# Substitutions in a nanobody against an Elysia lipocalin-family protein

The target was a lipocalin/cytosolic fatty-acid binding domain-containing protein from Elysia.

Target sequence: MDAGFGKWKVDMDRSQGVEEYALASGTPKEYCTKEVISKSVVTISMDGDEFVSKTEVPGMPAREIRFKIGVPFEYEAADGRKFKITTTYEDGKIVETVVTDKGEEAVTVREFIGDEIKATTTSMGKTSVQYMVKA

Starting nanobody, numbered sequentially: QVQLQESGGGLEQPGGSLRLSCATSGVTSRLDAIGWYRQAPGKQRELVATFLTKGPPLYADFVEGRFTISRDNAKNTVYLQMNGLRPEDTAVYYCHALEPLFTFIRALNYWGQGTQVTVSS

The predicted pose of the binder on its target:
Amino acid sequence: MDAGFGKWKVDMDRSQGVEEYALASGTPKEYCTKEVISKSVVTISMDGDEFVSKTEVPGMPAREIRFKIGVPFEYEAADGRKFKITTTYEDGKIVETVVTDKGEEAVTVREFIGDEIKATTTSMGKTSVQYMVKA
Amino acid sequence: QVQLQESGGGLEQPGGSLRLSCATSGVTSRLDAIGWYRQAPGKQRELVATFLTKGPPLYADFVEGRFTISRDNAKNTVYLQMNGLRPEDTAVYYCHALEPLFTFIRALNYWGQGTQVTVSS
């Protein structure tokens, strides 16, 4: 668990399906180029008893989520859609499950391999594999 | 719910000008970008100009300095000033807003109904 703390960036040279997954998920092409994604940083830390995940994408304000392992939280989009997010720690892996109020599901499994994270996201028949390295 | 309503389209001559307006309403605090896309017949929708929450506005290369995006936050309105119009600018222009989700690889897109811009040949 503590192995995930710190600043992380995507190694776009080794990652697979990242741009295609982002496009399919609704991210416009201007925001999911190799240049933009490789400049994005995720910071994982603790604040009290909460994990804090902060994502910084060029040109956008930092986005931050706070969570406890095994405790679902909800996010309501500007159009009223609701997302339920649960993060668990299972067999040394971090598993994030996102479910919409329409039953759509995305599962991300993060494996710690040496000083790197392999993150595999599966949603609606599409798979993205991200290799994340220390920033 | 967030809503986007375009206006200001019409018929113009080459070299002419139009100003498009996008009135926004609803919960806009979660939006990280707002701007304009266009779609000509038989073509894919393409970015024209957008405000980002941080940094300068982003313009597509084909704009070539002819269009300027601006906003009036008191009126919740984003404008596209279109000068030096060309026949290839003929398209439906859509107001667009982006809401990145906190789980960072997904974003939600919000679109207006579109406003037609026609530049005679």

All structures and binding effects reported here were computed, not measured.

## 1. Lys54Leu

Binder Lys54, in CDR2, lay against target Gly59, Met60 and Pro61. The mutant was predicted to bind better than the starting design and became the reference. Leucine kept these contacts and the backbone hydrogen bond to Gly59, probably suiting this nonpolar loop better than a charged side chain.

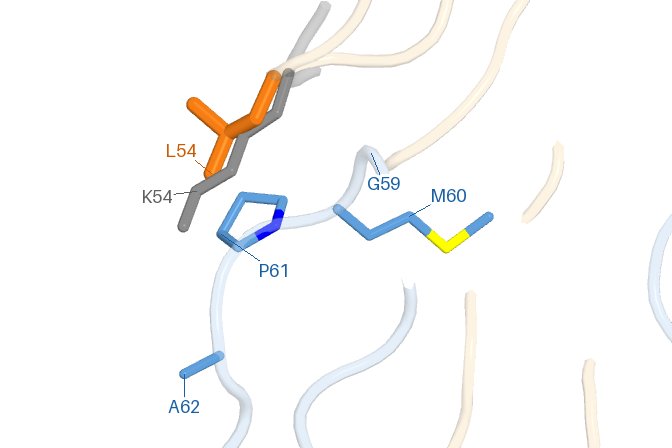
Lys54Leu beside target Gly59, Met60 and Pro61, with the old side chain gray, the new orange and target residues blue. In every panel, a dashed line is a polar contact in that particular model; the text goes by what most predictions agree on, which may be fewer bonds.

## 2. Tyr110Ala

Binder Tyr110, in CDR3, rested on target Ala78 and Asp79. The modelled interaction lost much of its strength against the reference. The mutant could not be placed reliably, so a need for the ring's packing was only an inference.

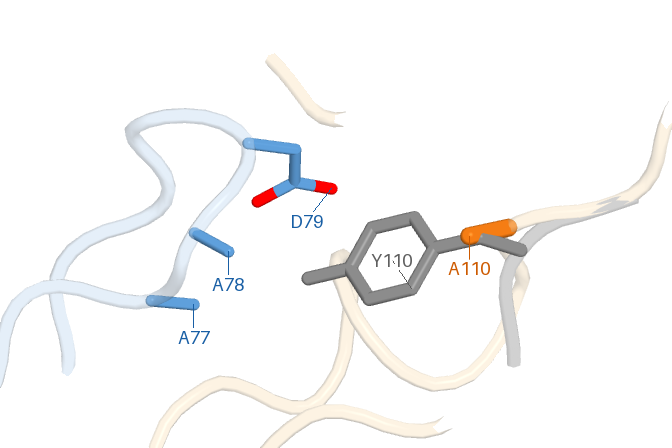
Tyr110Ala, laid onto the reference pose, near target Ala78 and Asp79.

## 3. Asp32Glu

Binder Asp32, in CDR1, formed a salt bridge with target Arg63 and touched Met60 and Pro61. With glutamate, predicted binding became neither tighter nor weaker. The packing survived but the bridge did not, suggesting that it was dispensable or offset elsewhere.

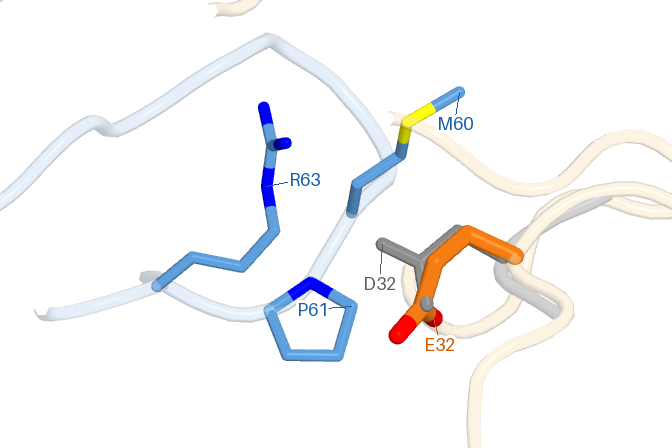
Asp32Glu beside target Met60, Pro61 and Arg63.

## 4. Thr53Val + Gly55Val + Tyr110Ser

Binder Thr53 contacted target Gly59 and Pro61, Gly55 grazed Gly59, and Tyr110 covered Ala78 and Asp79. The substitutions left the computed hold far looser. The binder shifted, bringing Val53 onto target Tyr31, Val57 and Met60, while Ser110 kept tyrosine's partners. No single substitution could be blamed.

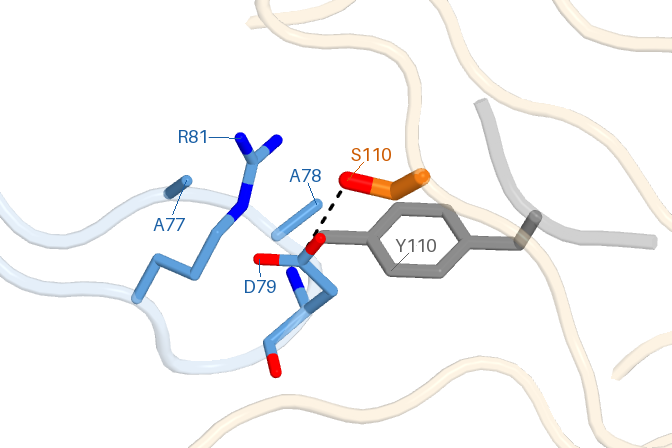
Tyr110Ser near target Ala78, Asp79 and Arg81.

## 5. Leu52Phe + Leu108Ile + Tyr110Phe

Binder Leu52 touched target Tyr31 and Gly59, Leu108 met Arg81 and Phe83, and Tyr110 met Ala78 and Asp79. Predicted binding fell sharply. Phe52 exchanged target Gly59 for Val36, Ile108 moved to Asp79, and Phe110 retained its position's contacts. Either rearrangement, or the missing hydroxyl, may have contributed.

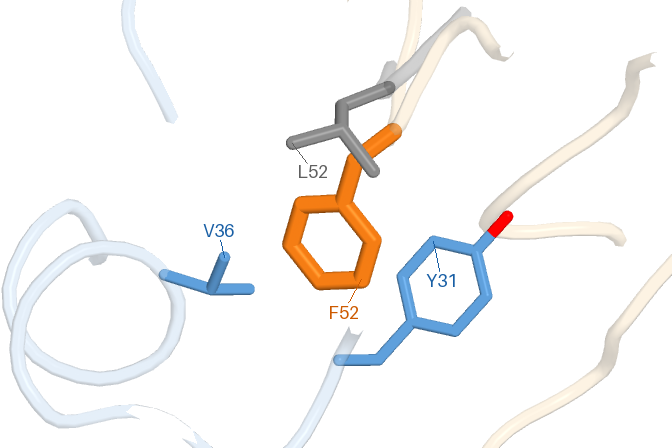
Leu52Phe near target Tyr31 and Val36, with the reference laid onto the new pose.

## 6. Leu52Val + Thr53Val + Leu54Phe

These CDR2 residues lined the target's Gly59–Pro61 loop, with Thr53 and Leu54 making backbone hydrogen bonds to Gly59. The mutant was predicted to bind far worse than the reference. Those bonds disappeared and Phe54 found no stable contact, suggesting that the combination disrupted the pairing of the loops.

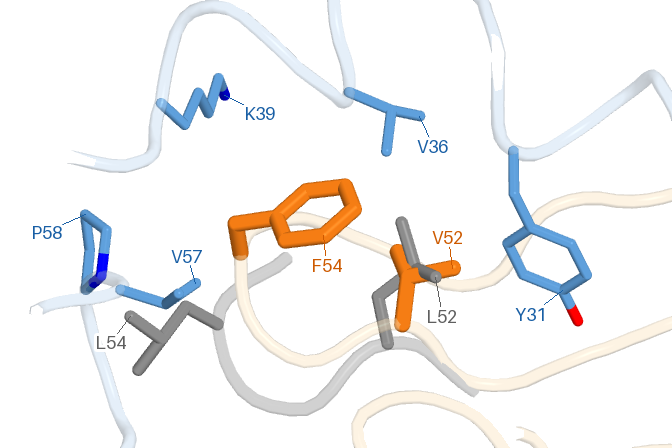
Leu54Phe and Leu52Val near target Tyr31, Val57 and Pro58, with the reference laid onto the new pose.

## 7. Arg30Gly

Binder Arg30, in CDR1, hydrogen-bonded to target Arg63 and the backbone of Glu76. The computed interaction lost strength. Glycine kept only its backbone bond to Arg63 and the pose shifted, so the arginine side chain probably helped orient the binder.

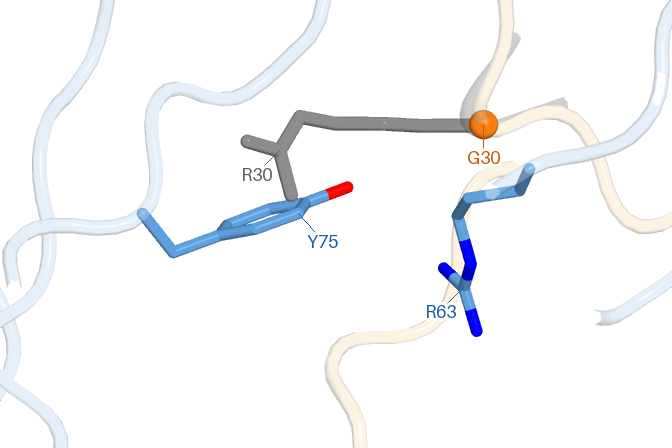
Arg30Gly near target Arg63 and Tyr75, with the reference laid onto the new pose.

## 8. Leu58Ile + Pro100Leu + Thr103Asp

Binder Leu58 had no stable contact; in CDR3, Pro100 met target Arg63 and Thr103 grazed Glu96 and Val98. The mutant was a tighter binder in the prediction and became the reference. Leu100 reached target Met60 and kept the backbone bond to Arg63, whereas Ile58 and Asp103 made no lasting contact. Added nonpolar packing was a plausible but unisolated cause.

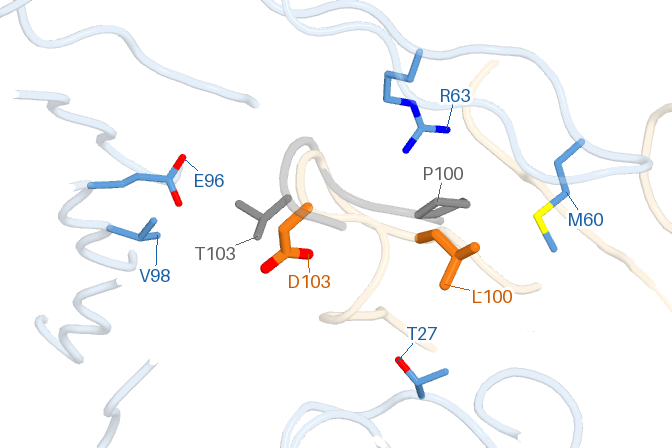
Pro100Leu and Thr103Asp near target Met60, Arg63, Glu96 and Val98.

## 9. Leu52Tyr + Leu54Lys + Leu101Met

Binder Leu52 and Leu54 lay along the target's Gly59 loop, and Leu101 against Tyr75 and Phe83. The substitutions loosened the predicted hold. Tyr52 added target Tyr31 and Met60, Met101 kept the same partners, and Lys54 lost packing against Gly59. Restoring lysine may have undone the first mutant's gain.

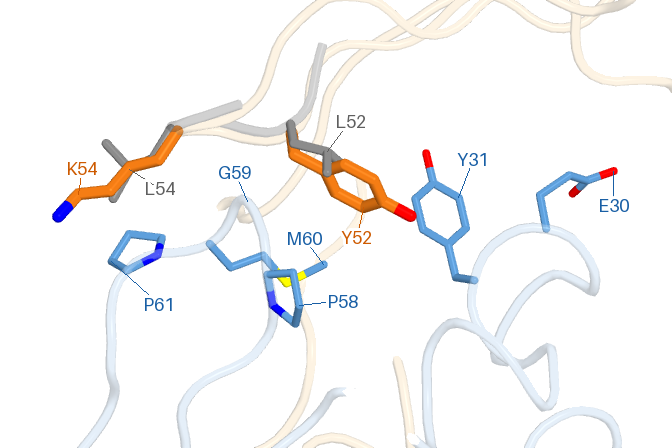
Leu52Tyr and Leu54Lys near target Tyr31, Gly59, Met60 and Pro61.

## 10. Phe102Trp

Binder Phe102 sat among target Ile65, Tyr75, Phe83, Ile85 and Val98. Computed binding stayed about level. Tryptophan kept these contacts and added a hydrogen bond to target Glu96, so this hydrophobic pocket apparently accepted either ring.

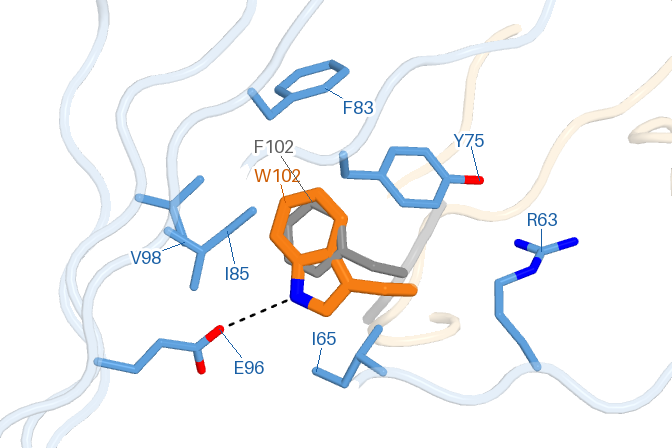
Phe102Trp among target Ile65, Tyr75, Phe83 and Glu96.

## 11. Phe104Gly

Binder Phe104, in CDR3, pressed against target Thr55, Val57 and Arg63. The mutant was predicted to bind better and became the reference. Glycine scarcely met the target, but binder Leu100 gained packing against Val57 and Arg63. Removing the ring may have given the loop room or flexibility to settle.

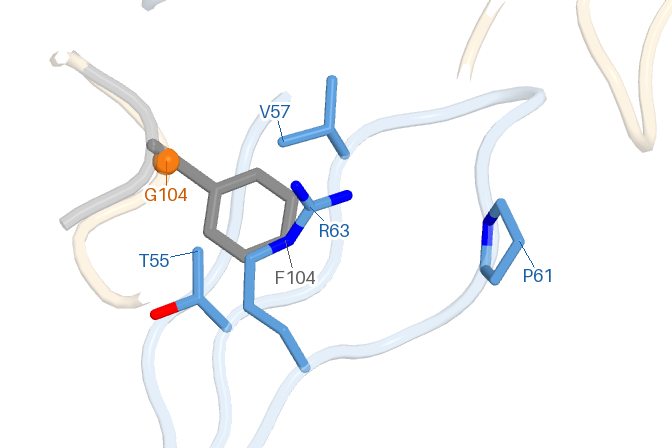
Phe104Gly beside target Thr55, Val57 and Arg63.

## 12. Leu52Pro

Binder Leu52 touched target Gly59. The modelled interaction kept roughly the strength of the reference. Proline contacted target Tyr31 instead, as did binder Ile58, apparently an even exchange.

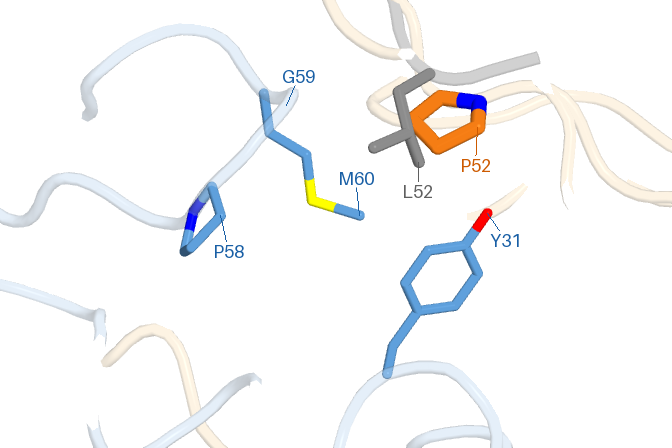
Leu52Pro near target Tyr31 and Gly59.

## 13. Asn109Asp

Binder Asn109, in CDR3, hydrogen-bonded to the backbone of target Gly26 and touched Pro28. With aspartate, the design was predicted to be a much weaker binder. The Pro28 contact remained but the bond was lost, probably because aspartate cannot donate a hydrogen to a backbone carbonyl. Binder Ile105 also left target Tyr21 and Ala22.

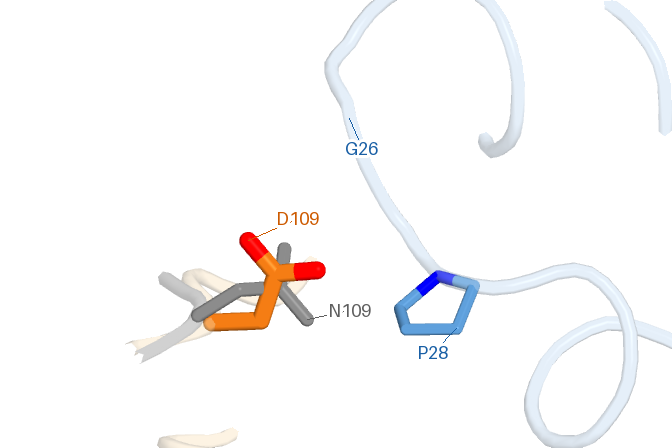
Asn109Asp beside target Gly26 and Pro28.

## 14. Phe102Trp

In the reference now carrying Gly104, binder Phe102 touched target Ile65, Tyr75, Ile85 and Val98. Tryptophan left the predicted hold about as it was. It added packing against target Phe83 and hydrogen bonds to Thr55 and Glu96; these contacts did not explain the lack of gain.

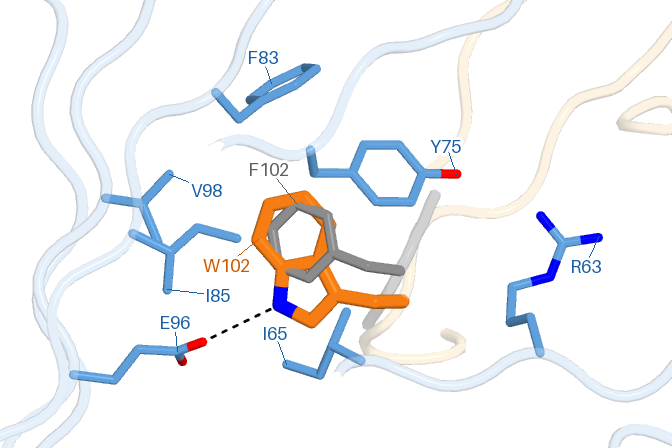
Phe102Trp among target Phe83, Ile85, Glu96 and Val98.

## 15. Ile105Trp

Binder Ile105 lay against Tyr21 and Ala22 on a target helix. Predicted binding went down. Tryptophan retained Tyr21 but lost Ala22, and binder Phe102 lost target Ile65, suggesting that the ring was too bulky here.

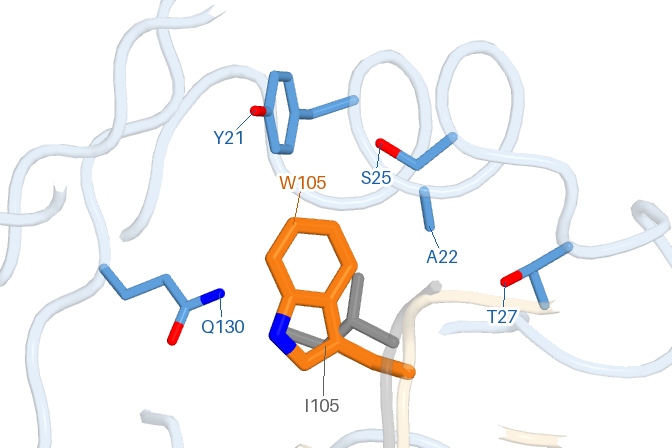
Ile105Trp beside target Tyr21, Ala22 and Thr27.

## 16. Phe102Trp + Ile105Leu + Arg106Ser

Binder Phe102 occupied the hydrophobic pocket, Ile105 touched target Tyr21 and Ala22, and Arg106 contacted Tyr21 and Ser25. The mutant was computed to bind better and became the reference. Trp102 added target Phe83 and a backbone bond to Thr55, Leu105 lay against Val18, Ala22 and Ile37, and Ser106 made little contact. Because Phe102Trp alone had been neutral, the gain probably required one or both of the other substitutions.

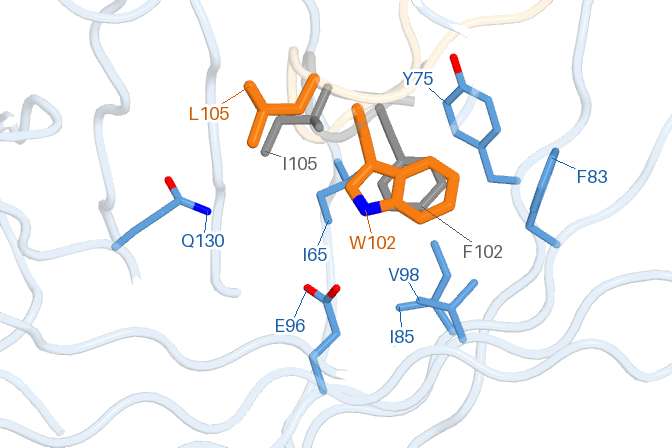
Phe102Trp and Ile105Leu with target Ile65, Tyr75, Phe83 and Gln130.

## 17. Leu98Phe + Leu100Phe + Gly104Leu

Binder Leu98 touched target Pro28 and Tyr31, Leu100 met Val57, Met60 and Arg63, and Gly104 grazed Thr55, Val57 and Arg63. The predicted interaction weakened. Phe98 kept the same partners and Leu104 packed more closely, but Phe100 traded target Val57 and Arg63 for Thr27 and Tyr31. The combined bulk may have crowded CDR3.

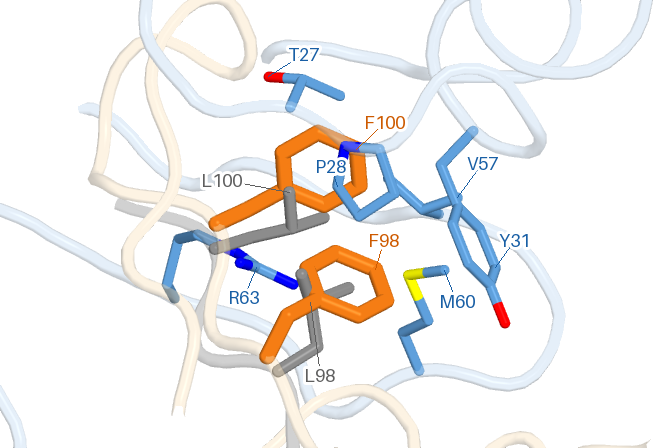
Leu100Phe and Leu98Phe near target Thr27, Pro28, Tyr31 and Met60.

## 18. Glu99Asp

Binder Glu99 touched target Ala77 and Ala78 and hydrogen-bonded to the latter's backbone. The mutant was predicted to be neither a tighter nor a weaker binder. Aspartate lost Ala77 but kept the bond, so the shorter acid apparently sufficed.

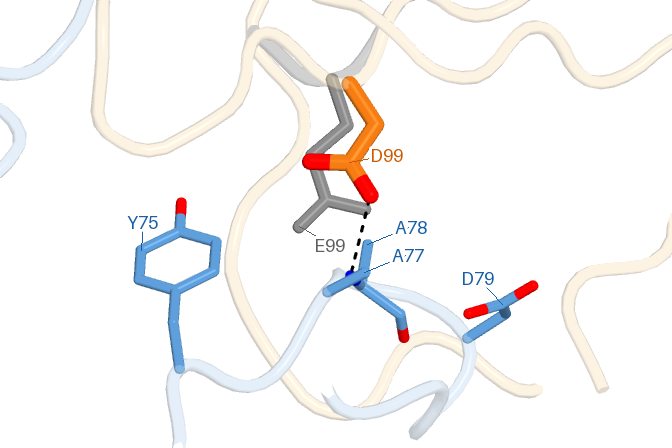
Glu99Asp beside target Ala77 and Ala78.

## Final design and target preferences

Mutant 16 was the best design and was predicted to bind far better than the start. It carried Lys54Leu + Leu58Ile + Pro100Leu + Phe102Trp + Thr103Asp + Phe104Gly + Ile105Leu + Arg106Ser.

Final sequence: QVQLQESGGGLEQPGGSLRLSCATSGVTSRLDAIGWYRQAPGKQRELVATFLTLGPPIYADFVEGRFTISRDNAKNTVYLQMNGLRPEDTAVYYCHALELLWDGLSALNYWGQGTQVTVSS

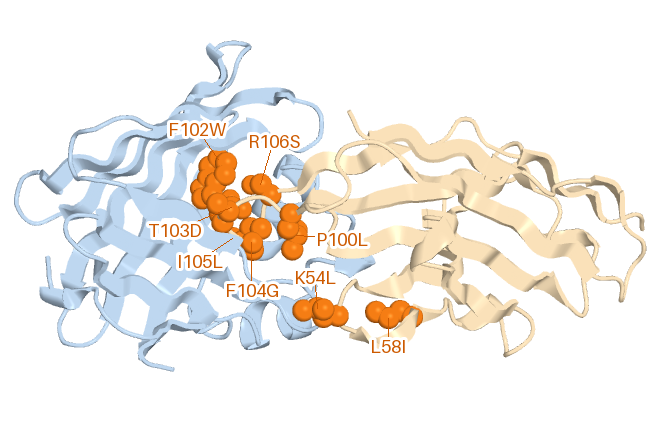
The final complex, with the target pale blue, the binder pale orange and substituted side chains as orange spheres.

The predictions favored nonpolar side chains of fitting size: leucine at binder position 54 against the target's Gly59–Pro61 loop, and phenylalanine or tryptophan at 102 in the hydrophobic pocket, with glycine at 104. Leucines at 100 and 105 were favored only as parts of combinations.

They also favored keeping binder Arg30 and Asn109, which bonded to the target backbone, Tyr110 against target Asp79, and the backbone pairing of CDR2 with target Gly59. Binder positions 32, 52 and 99 tolerated the single substitutions tried. The predictions argued against bulky rings at 104 or 105 and aspartate at 109, and additional contacts alone did not ensure stronger predicted binding.